The target is the bacterial ATP-dependent Clp protease adapter protein ClpS.

Target sequence: MSNNILRQPQLQVETEELKRLRARLLPPYRVILYDDDYNEMNYVVFVLLHCINNLSQAEAERIMLTAHLTGSAIAAVCPKETAEFYQERLLSYGLTATIEPE

Starting nanobody, numbered sequentially along the chain: DVQLVESGGGLVQAGGSLRLSCAASGFTSGVLVSYWGRQAPGKGREWVSGIFVETDSIAYASSVKGRFTISRDNAKNTLYLQMNNLKPEDTALYYCARVLYSGGTSPRYWGQGTQVTVSS

Predicted structure:
């Protein structure tokens, strides 16, 4: 006579091996903003604030200035799907952006 | 076929007011941003104020906040900029612009601009 063993409702816990595998398969992505001479500098700041969640004014200004002075800047580090969404939004507002695995 | 026409510029003494208008015609695509920029002689373009249509949010450059008010009349397809307490530093060619939705890279259109000159 076999018994079904009831499992209590419980946390799903990843092993360290599974965590490492997920990191190799699902790395976070950088959203890279590039300099341009087409957009007004403070327009870039306001688009960043509009498009990327949880940026402060100071952070958006730093990202814009870094892109202006050095050619590019990391605007966000996030899961791939979020990075694709951010890139699409930035492109739609006329900024130049790419994504890459971190 | 698309056109943006600014009006309402002129010569005004410091402390004065002007109201700029930007009449739009021929646009069939959705608008993402409708905004005012300006360019003073020998200087780069400065974004002044805009309306982000997705969230209906308004932003101002710090140099004009509290003095300028952006608004629009969708029935007339017209964008406005009320400029109060004008300063000589506000002297510039003021242009309106639209960023359109296109499902990809969004095109941008500008008007020819209207001159604002603020004497001291």
């Amino acid at each position: 006579m076999s018994n079904n063993i009831l499992r209590q409702p419980q946390l799903q816990v990843e092993t360290e091996e599974l965590k490492r595998l997920r990191a190799r398969l699902l790395p976070p992505y950088r959203v890279i903003l590039y300099d341009d001479d087409y957009n007004e500098m403070n327009y870039v700041v306001f688009v960043l604030l509009h498009c990327i969640n949880n940026l402060s004014q100071a952070e958006a200004e730093r990202i814009m200035l870094t892109a202006h002075l050095t050619g590019s800047a990391i605007a966000a580090v996030c899961p791939k799907e979020t990075a694709e969404f951010y890139q699409e939004r930035l492109l739609s507002y006329g900024l130049t952006a790419t994504i890459e695995p971190e | 076929d698309v056109q943006l026409v600014e009006s309402g510029g002129g010569l005004v003494q410091a402390g004065g007011s002007l109201r700029l208008s930007c009449a739009a015609s021929g646009f069939t695509s959705g608008v993402l941003v409708s905004y005012w920029g300006r360019q003073a002689p020998g200087k780069g373009r400065e974004w002044v104020s805009g309306i982000f249509v997705e969230t209906d949010s308004i932003a101002y450059a710090s140099s004009v906040k509290g003095r300028f008010t952006i608004s629009r009349d969708n029935a007339k397809n017209t964008l406005y900029l009320q400029m109060n307490n004008l300063k000589p530093e506000d002297t510039a060619l003021y242009y309106c612009a639209r960023v359109l939705y296109s499902g990809g890279t969004s095109p941008r259109y500008w008007g020819q601009g209207t001159q604002v000159t603020v004497s001291s």

All structures and binding effects here are model predictions, and experiments might show something different.

The first candidate makes two replacements in the starting nanobody, p.Leu32Ile in CDR1 and p.Arg108Gln in CDR3, and is predicted to weaken binding greatly. In the template, meaning the best design so far, Leu32 rests against target Ser92 and Tyr93, while Arg108 hydrogen-bonds to target Asn39 and lies against Tyr43. The candidate cannot be placed reliably on ClpS, so its contacts are unknown, and either replacement could be responsible.

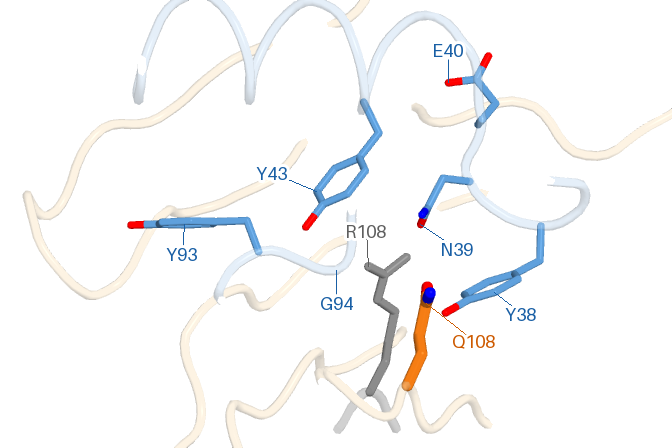
p.Arg108Gln near target Asn39 and Tyr43, with the old side chain gray, the new one orange and target residues blue. Throughout, dashed lines are the polar contacts of just the one model drawn; some don't hold up in repeat predictions, and the text doesn't count them.

Pairing p.Val33Ala in CDR1 with p.Phe52Ile in CDR2 is expected to hurt badly. The template's Val33 touches target Tyr93, and its Phe52 sits among target Phe46, Val47, His50 and Tyr93, a largely aromatic helical surface. Both side chains shrink beside the same tyrosine, but no dependable complex emerges to show whether that causes the loss.

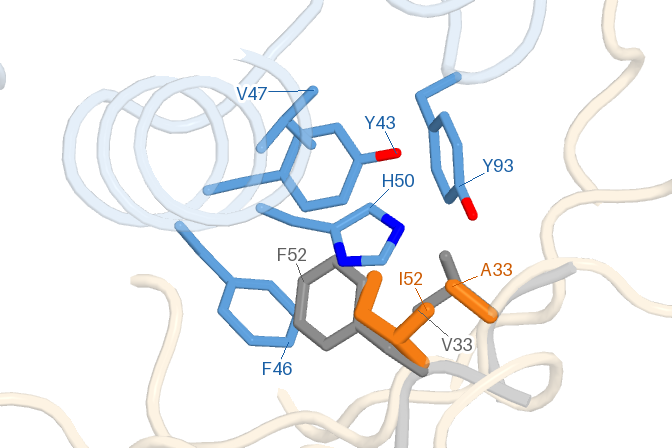
p.Phe52Ile and p.Val33Ala with target Phe46, Val47, His50 and Tyr93.

At the same positions, p.Val33Tyr with p.Phe52Asp is predicted to weaken binding severely. The binding geometry is uncertain. Aspartate would bring a charge to the nonpolar patch around target Phe46 and Val47, and tyrosine may crowd target Tyr93 where valine fitted.

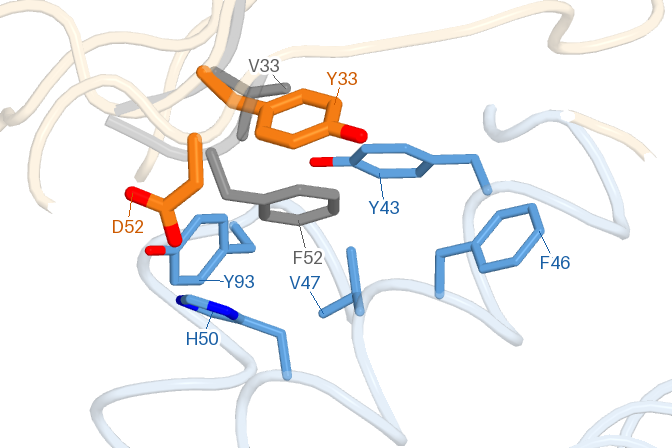
p.Phe52Asp and p.Val33Tyr laid onto the template's pose, near target Phe46, Val47 and Tyr93.

The candidate carrying p.Phe52Leu and, in CDR3, p.Gly104Gln is expected to hurt a great deal. Leucine stays hydrophobic but lacks the ring that meets target Phe46 and His50. Binder Gly104 has no lasting contact with ClpS, although replacing a glycine can restrict a loop. Without a trustworthy model of the complex, both explanations stay open.

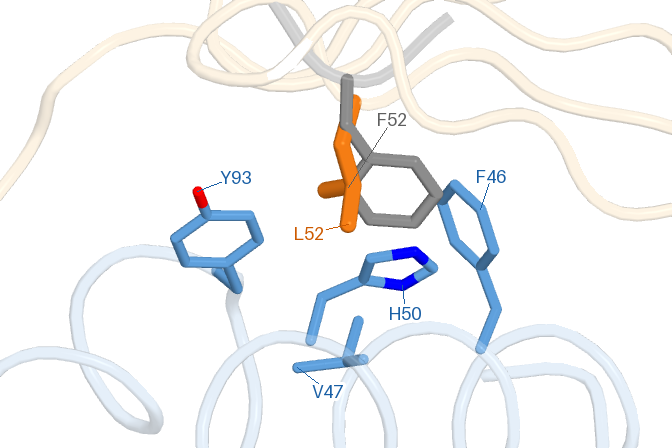
p.Phe52Leu among target Phe46, Val47, His50 and Tyr93.

With p.Val33Phe and p.Arg108Trp, predicted binding is much weaker. No clear docking results. Phenylalanine may be too large for valine's place beside target Tyr93, and tryptophan lacks the flexible, charged side chain with which arginine reaches target Asn39.

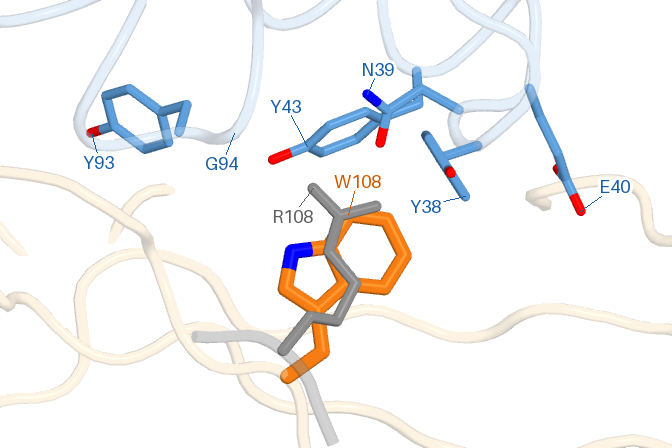
p.Arg108Trp beside target Tyr38, Asn39 and Tyr43.

Combining p.Leu32His and p.Val33Ile in CDR1 leaves predicted binding about the same. His32 keeps the contacts with target Ser92 and Tyr93 and adds a hydrogen bond to Ser92. Ile33 reaches target Tyr43 as well as Tyr93, and binder Tyr35 also meets Tyr43. The extra contacts bring no net advantage, so the template stays.

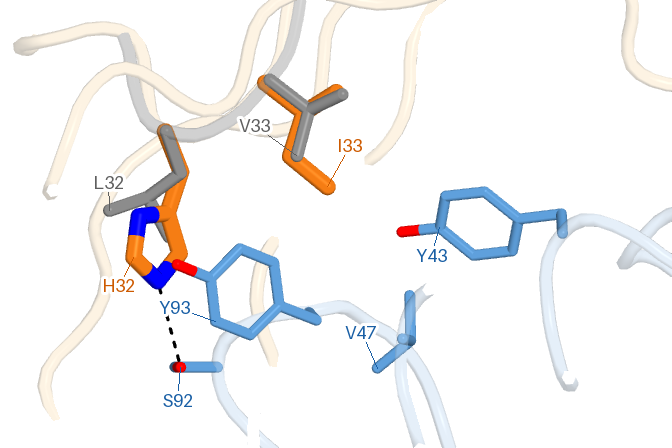
p.Leu32His and p.Val33Ile with target Tyr43, Ser92 and Tyr93.

Next, p.Val33Ala with p.Thr55Asp in CDR2 is predicted to weaken binding sharply. In the template, Val33 leans on target Tyr93 and Thr55 on target His50. The candidate trims one side chain and charges the other, but its position on ClpS is too uncertain to tell which matters.

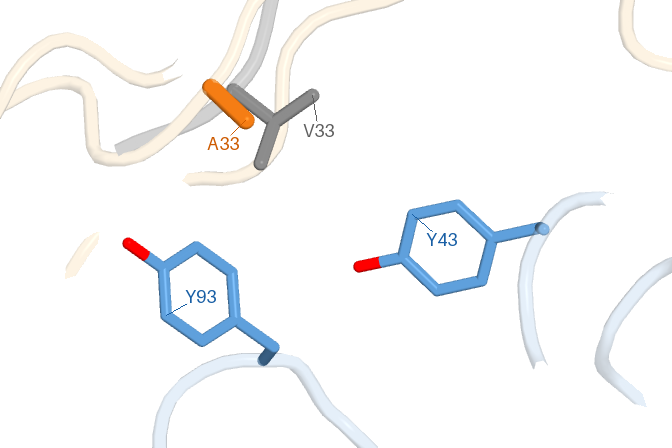
p.Val33Ala near target Tyr43 and Tyr93.

On its own, p.Tyr35Lys in CDR1 is expected to hurt. Tyr35 lies against target Glu40, and although lysine could in principle pair with that acid, the model yields no reliable arrangement. The broad ring may suit this spot better than a flexible positive side chain.

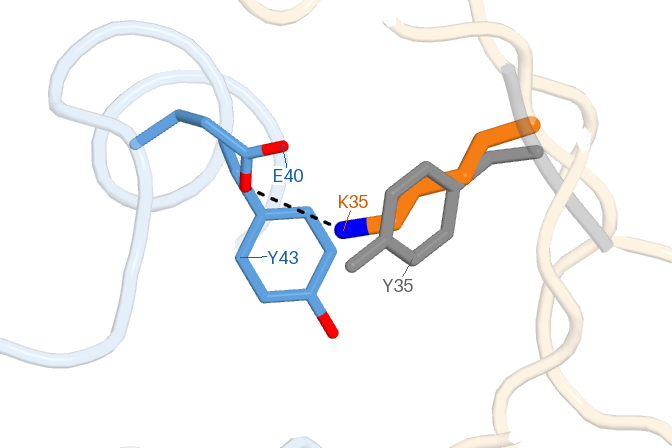
p.Tyr35Lys beside target Glu40 and Tyr43.

Together, p.Phe52Ile and p.Arg108His are predicted to weaken binding greatly. They alter both the packing around target Phe46 and the hydrogen bond donor facing target Asn39, and the new contacts cannot be established. Histidine is shorter than arginine and mostly neutral, so it may be a poor stand-in.

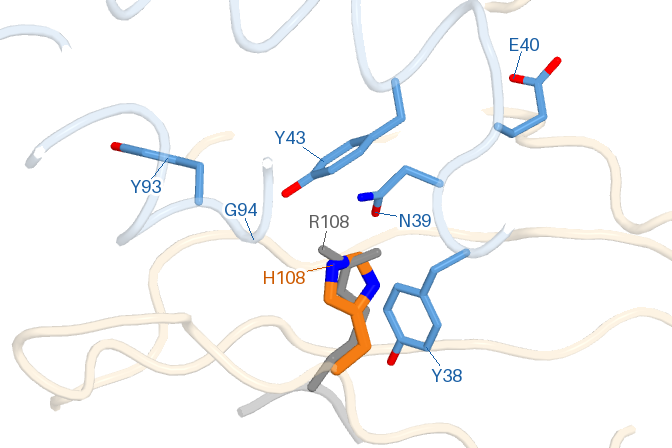
p.Arg108His with target Tyr38, Asn39 and Tyr43.

The CDR2 pair p.Phe52Tyr and p.Glu54Arg is expected to hurt severely. The template's Glu54 forms a salt bridge with target Arg89 and hydrogen bonds with target His50 and Tyr93. Arginine would face a like charge, while tyrosine at 52 adds a hydroxyl near target Val47. Either could be costly, though no credible complex is available to check.

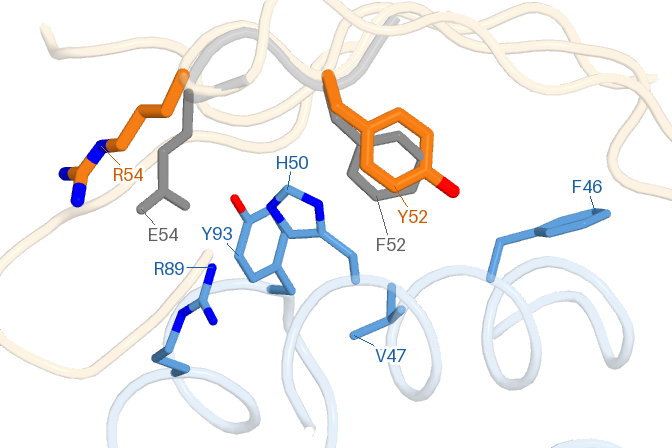
p.Phe52Tyr and p.Glu54Arg overlaid on the template's pose, with target His50, Arg89 and Tyr93.

The single replacement p.Arg108Leu is predicted to weaken binding by a wide margin. The nanobody no longer settles into a definite position. Leucine cannot supply arginine's hydrogen bond to target Asn39 and has less reach toward target Tyr43, which suggests that hydrophobic bulk alone is not enough here.

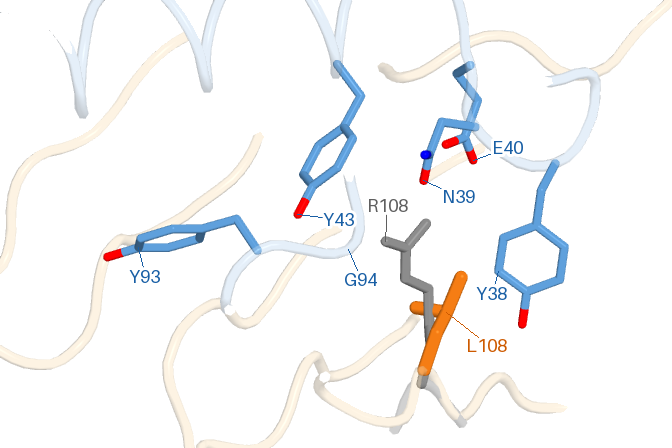
p.Arg108Leu set onto the template's pose, near target Asn39 and Tyr43.

Alone, p.Phe52Ile is predicted to strengthen binding, and this candidate becomes the template. Ile52 keeps target Phe46 and His50 but gives up Val47 and Tyr93. Binder Tyr35 and Val99 both gain contact with target Tyr43. Meanwhile, binder Glu54 loses its salt bridge to Arg89 and its hydrogen bond to Tyr93, and binder Thr55 leaves His50.

The smaller side chain may let the nanobody sit closer to target Tyr43, outweighing those losses. The result also points to p.Val33Ala and p.Arg108His as the costly additions in the earlier Ile52 candidates, at least in those sequences.

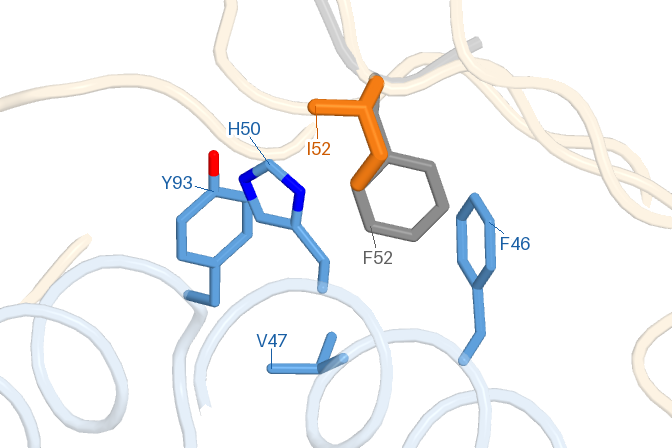
p.Phe52Ile among target Phe46, Val47, His50 and Tyr93.

Adding p.Val31Ala and p.Ser34Met in CDR1 is expected to help, and both pass into the template. Neither position holds a contact with ClpS before or after, so contacts do not explain the gain. An effect on the nanobody's own packing is possible, since the neighbouring positions 32, 33 and 35 all meet the target.

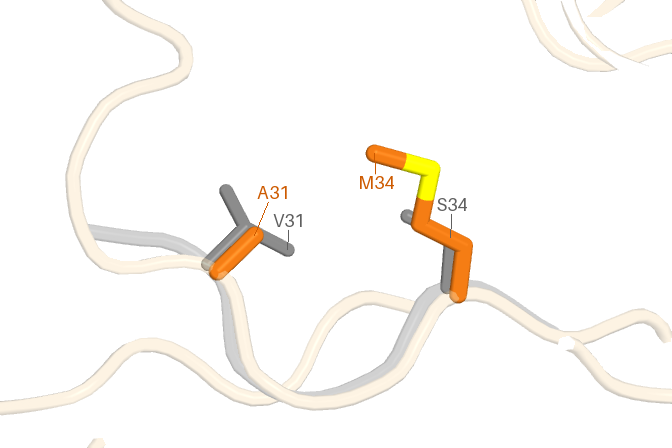
p.Val31Ala and p.Ser34Met, with no target residue close enough to draw.

The reversal p.Met34Ser is predicted to weaken binding, so Met34 stays. Neither side chain engages ClpS consistently, and the loss comes despite a new contact between binder Tyr101 and target Ser92. Methionine therefore appears to contribute indirectly, perhaps by supporting the shape of CDR1.

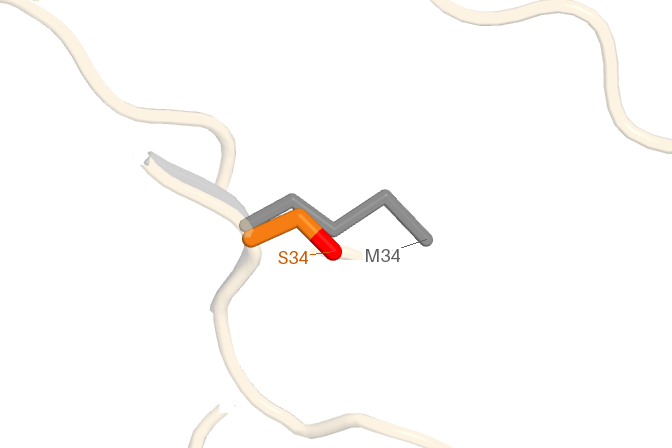
p.Met34Ser, with no target residue near enough to appear.

In CDR2, p.Ile52Tyr with p.Ser57His is expected to hurt badly. Ile52 fits against target Phe46 and His50, while Ser57 only grazes Phe46. Two larger rings with polar groups may overfill this area, but the candidate's placement is unresolved and neither replacement is tested alone.

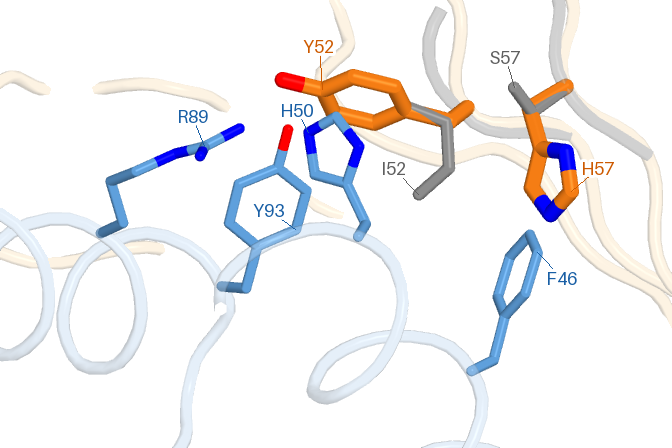
p.Ile52Tyr and p.Ser57His laid onto the template's pose, beside target Phe46 and His50.

For p.Val33Ile with p.Glu54Phe, the prediction is much weaker binding. In this template, Val33 contacts target Tyr43 and Tyr93, and Glu54 only brushes target His50, Arg89 and Tyr93. No reliable complex is obtained. Ile33 was tolerated alongside His32, so suspicion falls on the bulky nonpolar ring at 54, although the surrounding sequence has changed since then.

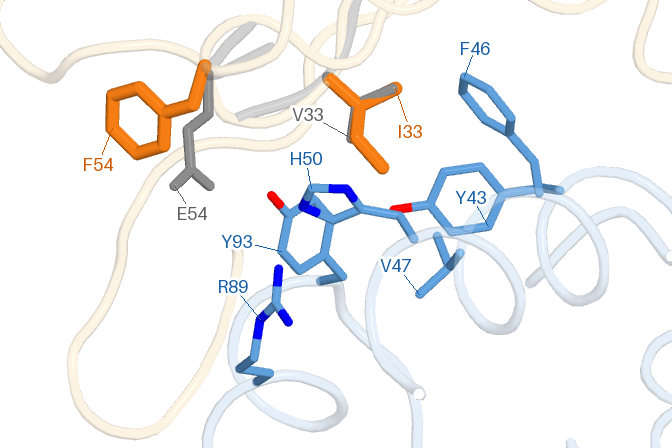
p.Val33Ile and p.Glu54Phe overlaid on the template's pose, with target Tyr43, His50, Arg89 and Tyr93.

A candidate with p.Ile52Leu and p.Arg108Leu is predicted to weaken binding greatly. The template's Arg108 lies along target Tyr38 and Tyr43 and still hydrogen-bonds to Asn39. The new contacts are undetermined, but the loss matches that of p.Arg108Leu alone, so it says little about how Leu52 suits target Phe46 and His50.

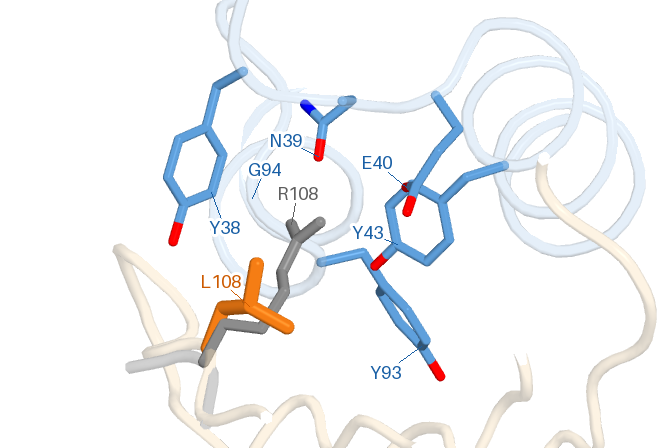
p.Arg108Leu set onto the template's pose, beside target Tyr38, Asn39 and Tyr43.

The reversal p.Ala31Val makes essentially no difference to predicted binding, and the template keeps Ala31. Neither residue has a persistent contact with ClpS. Taken with the reversal at 34, this points to Met34 as the source of the gain when both positions changed.

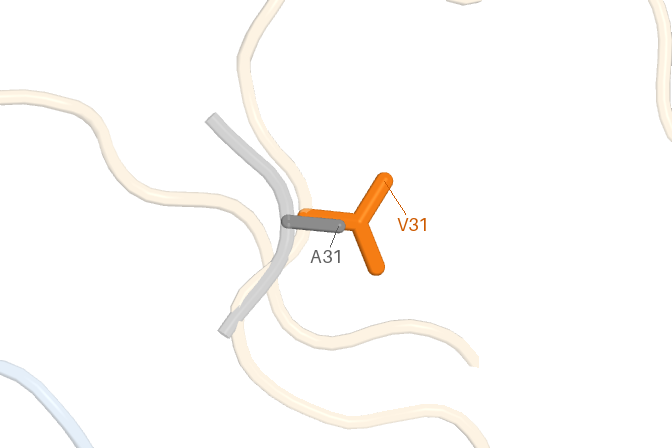
p.Ala31Val, with no target residue within drawing range.

Introducing p.Val33Ala with p.Ser102Ile in CDR3 is expected to help, and both are kept. Ala33 retains target Tyr93 but lets go of Tyr43, while position 102 makes no stable contact in either form. Elsewhere, binder Ile52 reaches target Tyr93, binder Tyr101 meets target Ser92, and binder Ser106 gains a hydrogen bond to the backbone of target Gly94.

The loops may fit more closely around this end of the target's helix, but neither replacement can be credited separately. Ala33 appeared earlier in candidates with far weaker predicted binding, one of them with Ile52, so its effect seems to depend on the rest of the sequence.

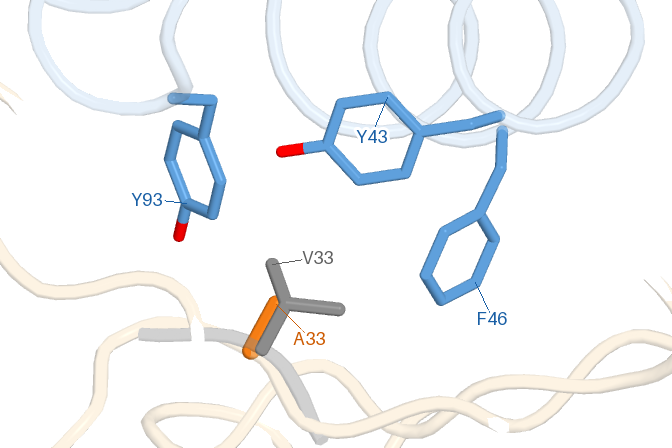
p.Val33Ala with target Tyr43, Phe46 and Tyr93.

This last candidate is the best overall and is predicted to bind far more strongly than the start. It carries p.Val31Ala, p.Val33Ala, p.Ser34Met, p.Phe52Ile and p.Ser102Ile.

Final sequence: DVQLVESGGGLVQAGGSLRLSCAASGFTSGALAMYWGRQAPGKGREWVSGIIVETDSIAYASSVKGRFTISRDNAKNTLYLQMNNLKPEDTALYYCARVLYIGGTSPRYWGQGTQVTVSS

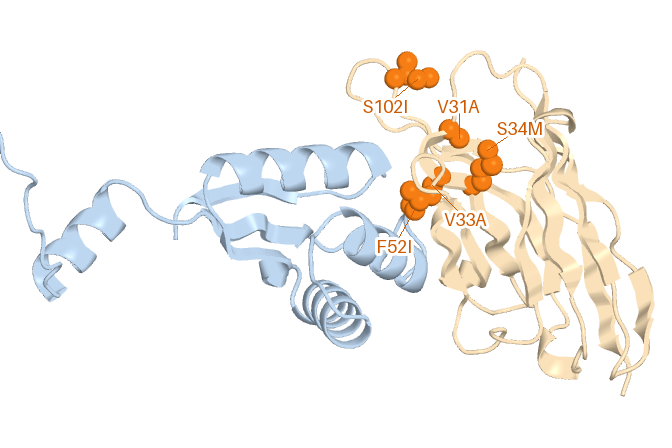
The whole final complex, with ClpS pale blue, the nanobody pale orange and side chains that differ from the start as orange spheres.

On the ClpS loop from Tyr38 to Glu40, the predictions favor long or aromatic side chains that can hydrogen-bond. Binder Arg108 bonds to target Asn39 and the Tyr93 backbone while lying against Tyr38 and Tyr43, and every candidate that replaces it fares far worse. Target Glu40 is held by binder Tyr35, which is preferred to lysine, and by framework Arg45 and Tyr95, which are never varied.

On the target's helices, the predictions favor moderately sized hydrophobic side chains next to the unchanged framework Trp47. Isoleucine at binder position 52 does better than phenylalanine against target Phe46 and His50. Binder Leu32, Val99 and a compact aliphatic residue at 33 cover target Tyr93, while binder Ser106 bonds to the adjacent target backbone. Methionine is favored at binder position 34 even without a direct contact.

The clearest things to avoid are replacing Arg108 and putting lysine at 35. Aromatic residues at 33, aspartate, tyrosine or leucine at 52, and arginine or phenylalanine at 54 also look unfavorable, though they appear only in paired replacements. Extra contacts alone do not ensure better predicted binding, and a replacement that fails in one combination can be worth testing in another.